# Mutating a nanobody against a HicA family toxin

The surface this nanobody covers is a patch of helices and loops, rich in charged side chains and including a tryptophan. It belongs to the HicA family toxin of an Anaerococcus toxin-antitoxin system.

Target sequence: MTNDTIYGTIIAGGEKYLTKKDKLIKKMKTNPNNISPDEIEKVLEWEGFERRKSNAGSHKVFKRKSDGKVFNLVLARNPVKKYQVEDLLKILDGED

Starting nanobody: EVQLVESGGGLVQAGGSLRLSCVASGIGADLNRAAWYRQPPGNERDWVATINKKRTNYADSVKGRFTVSRDNAKNTLYLQMNSLEPEDTATYYCWDFRHSIWGQGTLVTVSS

Backbone model:
């Protein structure tokens, strides 16, 4: 039985309650080759990452103040390469 | 839908203390992973503290003065603010990581 998972909370009647973030993370896990840069950025923002003001042209750099973690988003690809999705998912796994 | 309501703000003299509350309500509300942010007048929202199931983290500017805690039975997050300084003047916001929502904020004004 699943309680308080990153993917949802069980509600009355056995249905799974999923937030917008839960749904997007589920998409990243099930279809990691079809994730846009915008979808990555949304999750990063929801996770407390802030874009650094100075970027190196081909990348956006995000940093989270709470733990100092850094994420580099390569701008040249849509959808993003699978490894970038997997890197984000590793960060998310450490939060729950 | 989840709603967050902050309270406990007000006017306090430097050196004083305040305790802020953030109450979460609605289906799926829990605050297992949440944060406090603040927005000083004329400035952008800035991170103050984060709490999850494992630990708490604080911005350097508030370490030793602020303490975050959670009462799971009441779905309430607290921010105890001690030794307040004028630079702590801001609207304080609660953030729910799971639902990606903010409260409406509570104003703290610290006079010198």
């Amino acid at each position: 039985m699943t309680n308080d998972t990153i993917y949802g909370t069980i509600i009355a009647g056995g249905e799974k309650y999923l937030t917008k973030k839960d749904k997007l993370i589920k998409k990243m896990k099930t279809n990691p080759n079809n994730i846009s840069p915008d979808e990555i950025e949304k999750v990063l923002e929801w996770e407390g990452f802030e874009r650094r003001k100075s970027n190196a042209g081909s990348h956006k750099v995000f940093k989270r103040k709470s733990d100092g973690k850094v994420f580099n988003l390569v701008l040249a690809r849509n959808p993003v390469k699978k490894y970038q999705v997997e890197d984000l998912l590793k960060i998310l796994d450490g939060e729950d | 839908e989840v709603q967050l309501v902050e309270s406990g703000g007000g006017l306090v003299q430097a050196g004083g203390s305040l305790r802020l509350s953030c109450v979460a309500s609605g289906i799926g509300a829990d605050l297992n992973r949440a944060a406090w942010y603040r927005q000083p007048p004329g400035n952008e929202r800035d991170w103050v503290a984060t709490i999850n199931k494992k630990r708490t983290n604080y911005a350097d500017s508030v370490k030793g003065r602020f303490t975050v805690s959670r009462d799971n039975a009441k779905n309430t997050l607290y921010l105890q603010m001690n030794s307040l300084e004028p630079e702590d003047t801001a609207t304080y916001y609660c953030w729910d990581f799971r639902h990606s929502i903010w409260g409406q904020g509570t104003l703290v004004t610290v006079s010198s």

All structures and outcomes here are computed, and none has been confirmed by experiment. Numbering runs sequentially along each chain, without an antibody scheme. Each mutant is made from, and compared with, the best design so far, called the baseline.

## R33I

Does R33I favour or disfavour binding to the target?

It is predicted to disfavour binding strongly. Arg33, in the binder's CDR1, forms salt bridges with target Glu47 and Glu95, despite lying near the target's positive Lys21 and Arg64. The mutant has no reliable pose, plausibly because isoleucine cannot pair with either glutamate.

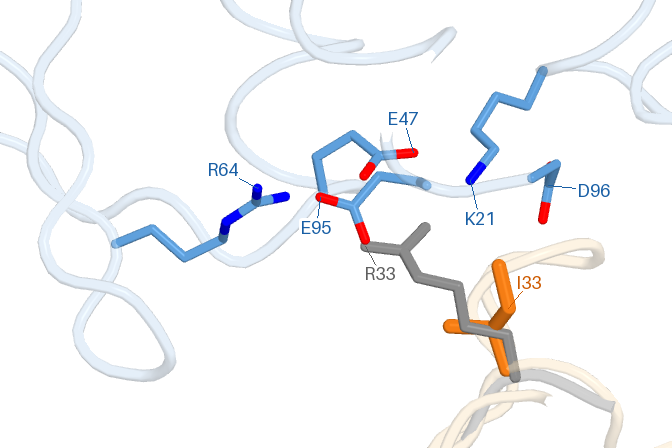
R33I is overlaid on the baseline pose near target Glu47 and Glu95, with the old side chain gray, the new one orange and target residues blue. Only one of the repeated predictions is pictured each time, with dashes for its possible hydrogen bonds; the text goes by what most predictions agree on, which may be fewer bonds.

## S100W

Would the S100W mutant outcompete the baseline for the target?

No, it is expected to lose badly. Ser100, in the binder's CDR3, rests against target Trp46. A bulky indole may not fit there, and the binder can no longer be placed with confidence.

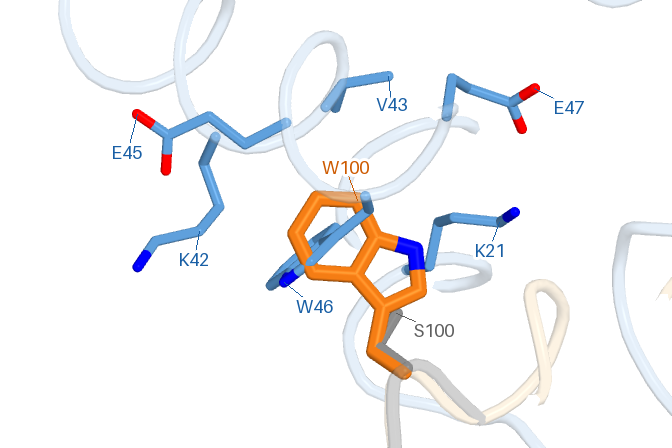
S100W is superimposed on the baseline pose beside target Lys21 and Trp46.

## S100K

Does S100K make the association less stable?

Yes, the modelled association is far less stable, with no dependable pose. Lysine puts a long, charged chain where serine meets target Trp46. Together with the tryptophan result, this suggests that space is tight.

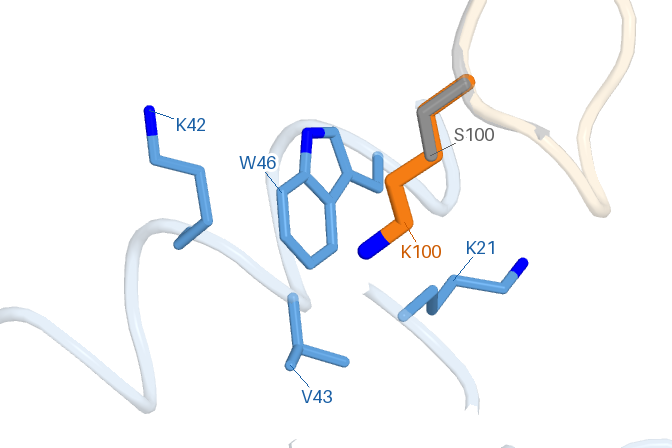
S100K is laid onto the baseline pose near target Lys21, Lys42 and Trp46.

## R98L

Does R98L strengthen binding?

No, predicted binding gets much weaker. Binder Arg98, in CDR3, hydrogen bonds to the backbone of target Gly8, and through its own backbone to target Thr19. Leucine's side chain cannot donate a hydrogen bond, which may be why the pose becomes uncertain.

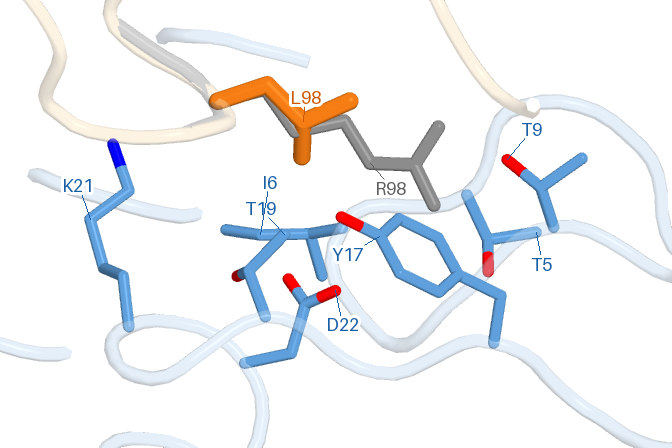
R98L is overlaid on the baseline pose near target Thr9, Tyr17 and Thr19.

## R33I/T50S/K53N/F97P

Is the R33I/T50S/K53N/F97P mutant going to bind worse?

Yes, far worse in the prediction, which finds no convincing pose. Binder Phe97, in CDR3, lies against target Glu47 and makes a backbone hydrogen bond to target Lys21, an arrangement proline could distort. In CDR2, Thr50 only grazes target Ser66 and Lys53 has no lasting contact. R33I is damaging alone, so the other mutations cannot be judged.

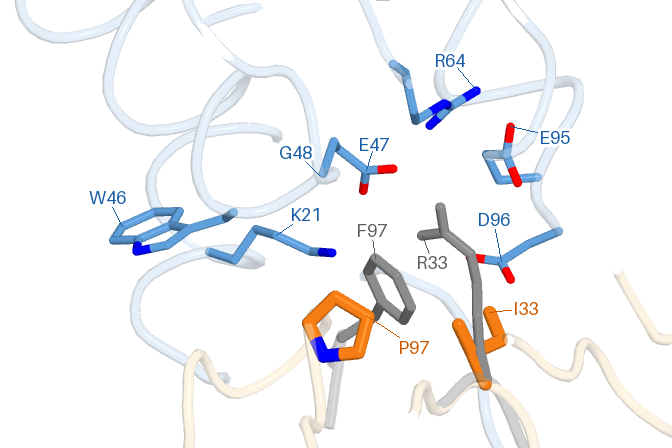
R33I/F97P is laid onto the baseline pose near target Lys21, Glu47 and Glu95.

## F97D

Is binding favoured or disfavoured by F97D?

Computed binding is heavily disfavoured, and the binder's placement becomes doubtful. Aspartate removes the ring resting on target Glu47 and brings a negative charge toward it, so lost packing and repulsion may both contribute.

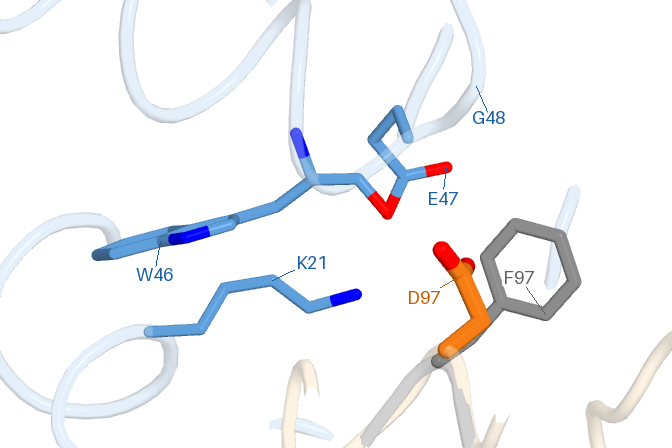
F97D is superimposed on the baseline pose beside target Lys21 and Glu47.

## S100A

Would the S100A mutant outcompete the baseline?

Yes, it is predicted to. Alanine sits against target Trp46 just as serine does, so the contacts alone do not explain the gain. A small side chain without a hydroxyl may suit the largely nonpolar indole better. S100A joins the baseline.

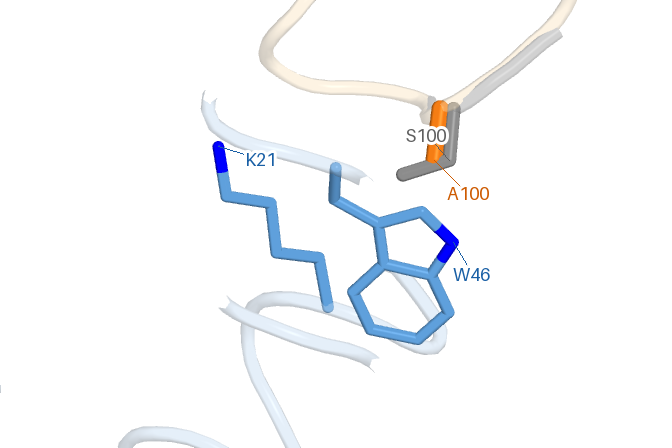
S100A is shown with target Lys21 and Trp46.

## H99F

Does H99F destabilize the association?

Yes, the computed association is less stable. Binder His99, in CDR3, leans on target Tyr17 and Thr19. Phenylalanine keeps only the Thr19 contact and the pose shifts, though neither change is clearly the cause.

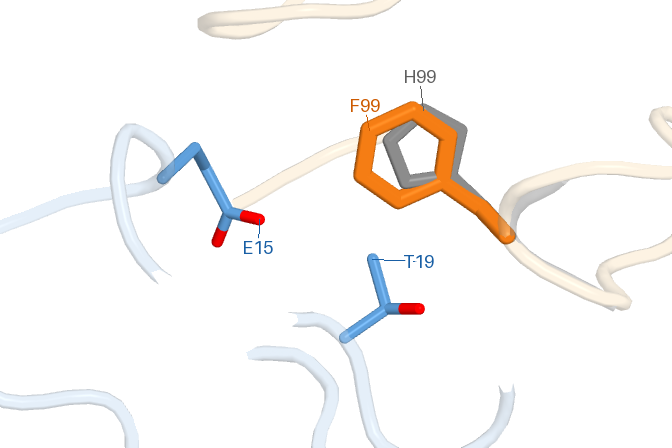
H99F appears near target Glu15 and Thr19, with the old binder laid onto the new pose.

## G28M/R33K/T50Y/H99S

Does G28M/R33K/T50Y/H99S tighten binding?

No, binding is expected to weaken greatly. In a shifted pose, binder Met28 reaches target Tyr17, Leu18 and Thr19, where glycine has no steady partner. Lys33 forms salt bridges with target Glu47 and Glu95, and Tyr50 makes fuller contact with target Ser66, while Ser99 only brushes target Thr19. These contacts do not account for so large a loss, and no single mutation can be blamed.

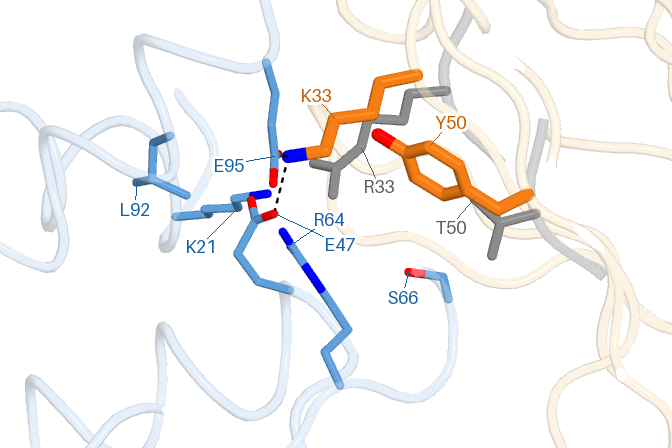
R33K/T50Y is shown with target Glu47, Arg64, Ser66 and Glu95.

## H99N

Will the H99N mutant bind worse?

No, it is predicted to bind about equally. Asparagine gives up histidine's packing against target Tyr17 and hardly reaches target Thr19, suggesting that those contacts contribute little. The baseline keeps His99.

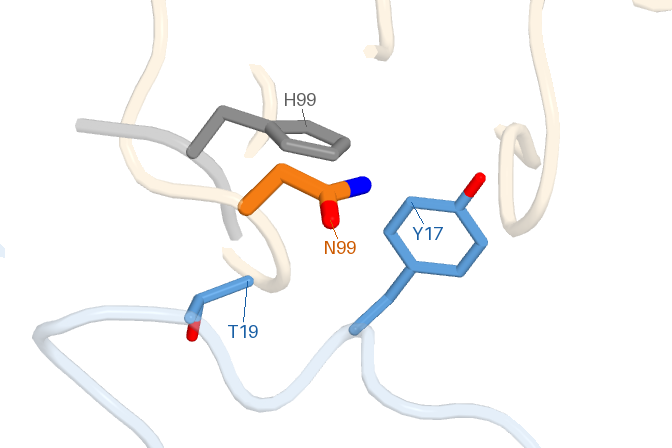
H99N is drawn beside target Tyr17 and Thr19.

## G28I

Does G28I favour or disfavour binding?

It does neither in the prediction. Unlike glycine, isoleucine at this CDR1 position nestles against target Thr9, Ile11 and Tyr17, and binder Arg98 gains a hydrogen bond to target Thr9. The added contact brings no evident benefit, and G28I is not kept.

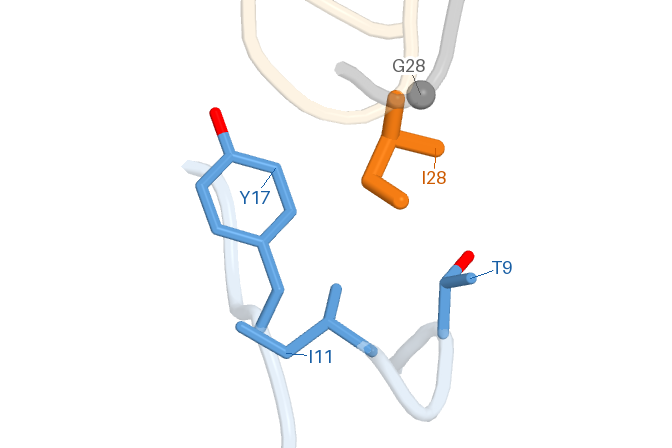
G28I is shown with target Thr9, Ile11 and Tyr17.

## I27W/R33H/F97L/H99S

Would the I27W/R33H/F97L/H99S mutant beat the baseline to the target?

No, it is expected to lose by a wide margin, and it has no trustworthy pose. Binder Ile27 only skims target Gly8, whereas Arg33 and Phe97 both engage target Glu47. A shorter, mostly neutral histidine probably cannot preserve arginine's salt bridge, but the four effects cannot be separated.

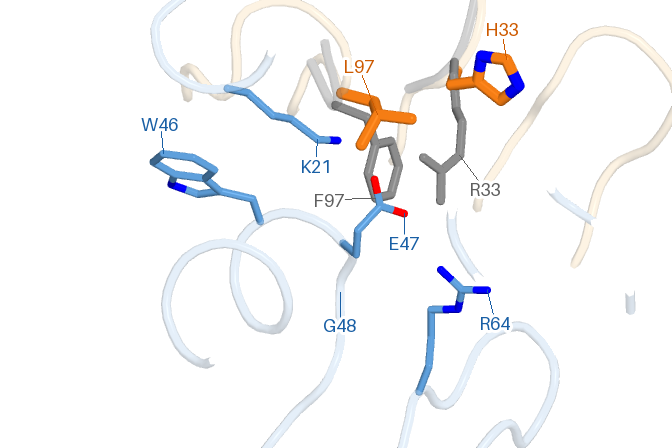
R33H/F97L is overlaid on the baseline pose near target Lys21, Glu47 and Arg64.

## H99R

Does H99R make the complex less stable?

No, modelled stability is about the same. Arginine keeps the contact with target Thr19 but not Tyr17, the pose shifts, and binder Ala100 now also meets target Lys21. Since a shift and the loss of that tyrosine contact are tolerated here, the H99F result remains unexplained. The baseline is unchanged.

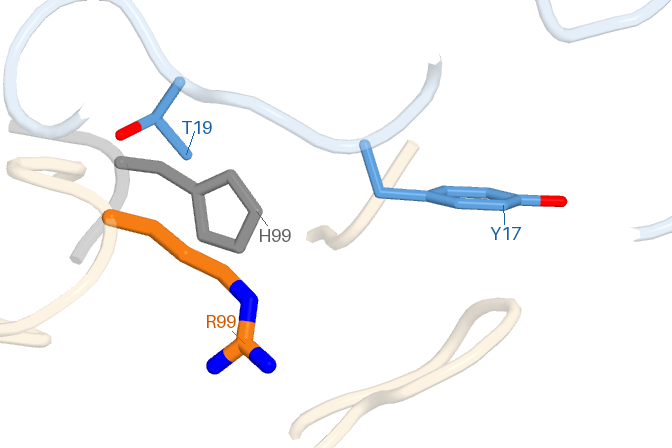
H99R appears with target Tyr17 and Thr19.

## W95L

Does W95L strengthen binding?

No, computed binding is far weaker, with no credible pose. Binder Trp95, in CDR3, presses against target Trp46 and hydrogen bonds to its backbone. Leucine has neither an aromatic ring nor a side-chain donor, and either lack could matter.

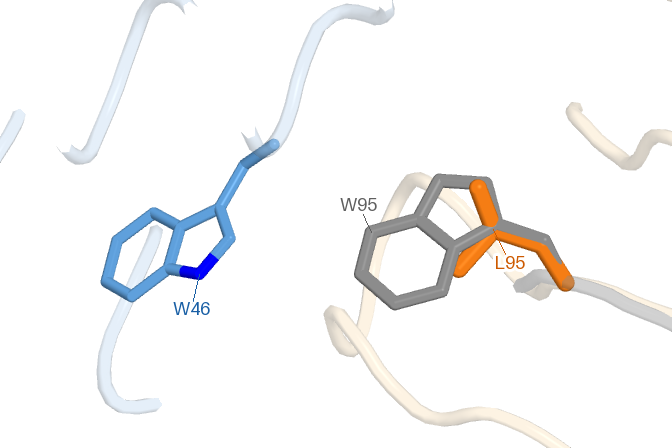
W95L is laid onto the baseline pose beside target Trp46.

## W95Y

Is the W95Y mutant going to bind worse?

No, it is predicted to bind better. Tyrosine preserves the hydrogen bond to the backbone of target Trp46, without tryptophan's packing. Set beside leucine, this suggests that the donor matters, although the contacts do not show why tyrosine beats tryptophan. The baseline becomes W95Y/S100A.

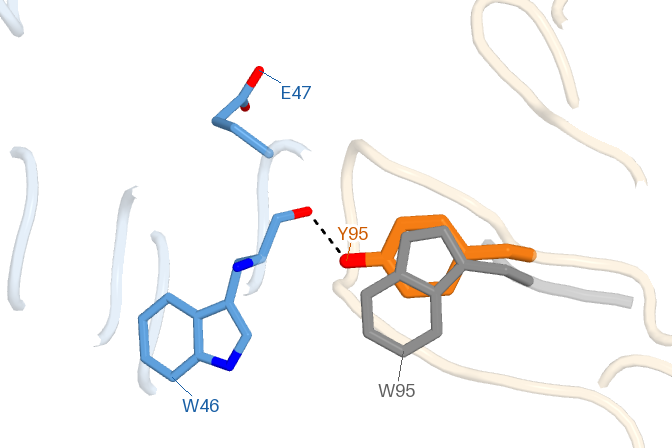
W95Y is shown with target Trp46 and Glu47.

## R33N/N52A/N57Y/F97Y

Does R33N/N52A/N57Y/F97Y favour or disfavour binding?

It sharply disfavours modelled binding and leaves the pose unresolved. In the binder's CDR2, Asn52 and Asn57 make only glancing contact with target Glu95 and Ser66, respectively, while F97Y adds a hydroxyl to the ring beside target Glu47. Losing the salt bridges of binder Arg33 is a likely contributor, but is not isolated here.

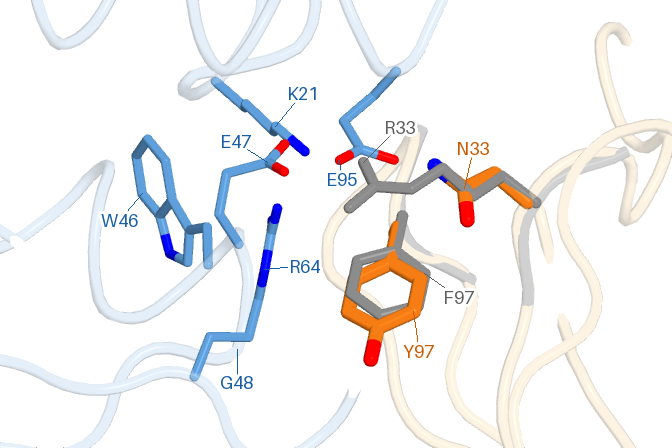
R33N/F97Y is superimposed on the baseline pose near target Lys21, Glu47 and Glu95.

## I27T/T50Y/N57T/H99R

Would the I27T/T50Y/N57T/H99R mutant outcompete the baseline?

Yes, the prediction suggests it would. Binder Thr50 and Asn57 scarcely reach target Ser66. Now Tyr50 lies against that serine and hydrogen bonds to target Glu95, while Thr57 bonds to the serine's backbone. Binder Arg99 firms up a faint contact with target Thr19, and position 27 has no steady contact before or after.

H99R alone is neutral on an earlier baseline, so the new CDR2 hydrogen bonds are a plausible explanation, though no mutation can take sole credit. All four are kept.

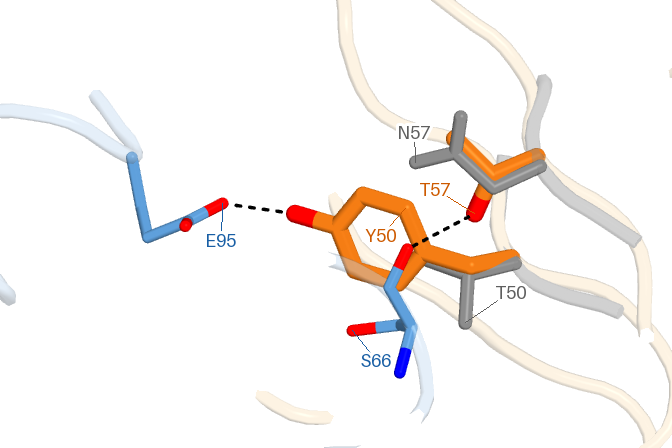
T50Y/N57T is drawn with target Ser66 and Glu95.

## What does this target want from a binder?

The best design carries I27T/T50Y/N57T/W95Y/H99R/S100A. It has a confidently modelled interface and is predicted to bind far better than the starting nanobody.

Final sequence: EVQLVESGGGLVQAGGSLRLSCVASGTGADLNRAAWYRQPPGNERDWVAYINKKRTTYADSVKGRFTVSRDNAKNTLYLQMNSLEPEDTATYYCYDFRRAIWGQGTLVTVSS

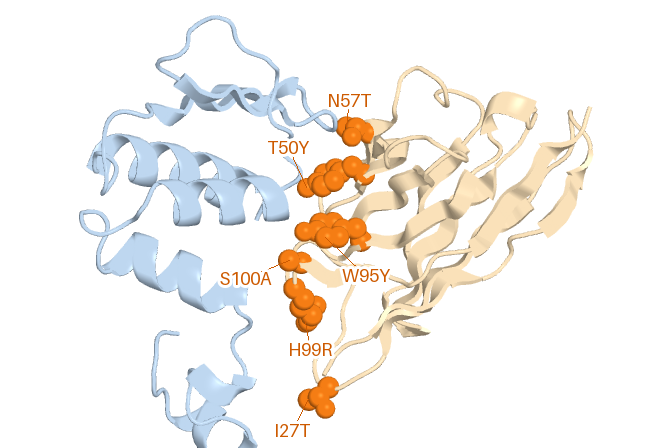
The final complex shows the target in pale blue and the binder in pale orange, with side chains that differ from the start as orange spheres.

The predictions favour arginine at binder position 33, paired with target Glu47 and Glu95. Every mutant replacing it fares far worse, although only isoleucine is tested alone. Around target Trp46, they favour a small nonpolar alanine at binder position 100 and an aromatic hydrogen bond donor, preferably tyrosine, at 95. They also favour keeping binder Phe97 against target Glu47, and Arg98, although it is not among the final contacts.

In CDR2, the preferred combination includes Tyr50 and Thr57 at target Ser66, with binder Tyr50 and Arg55 engaging target Glu95. The framework adds a salt bridge from Asp46 to target Lys65 and packing from Trp47 on target Lys65 and Ser66, neither tested by mutation.

The predictions argue against bulky residues at binder position 100, aspartate at 97, and leucine at 95 or 98. Position 99 accepts polar histidine, asparagine or arginine more readily than phenylalanine. Extra hydrophobic contact from position 28 brings no predicted gain.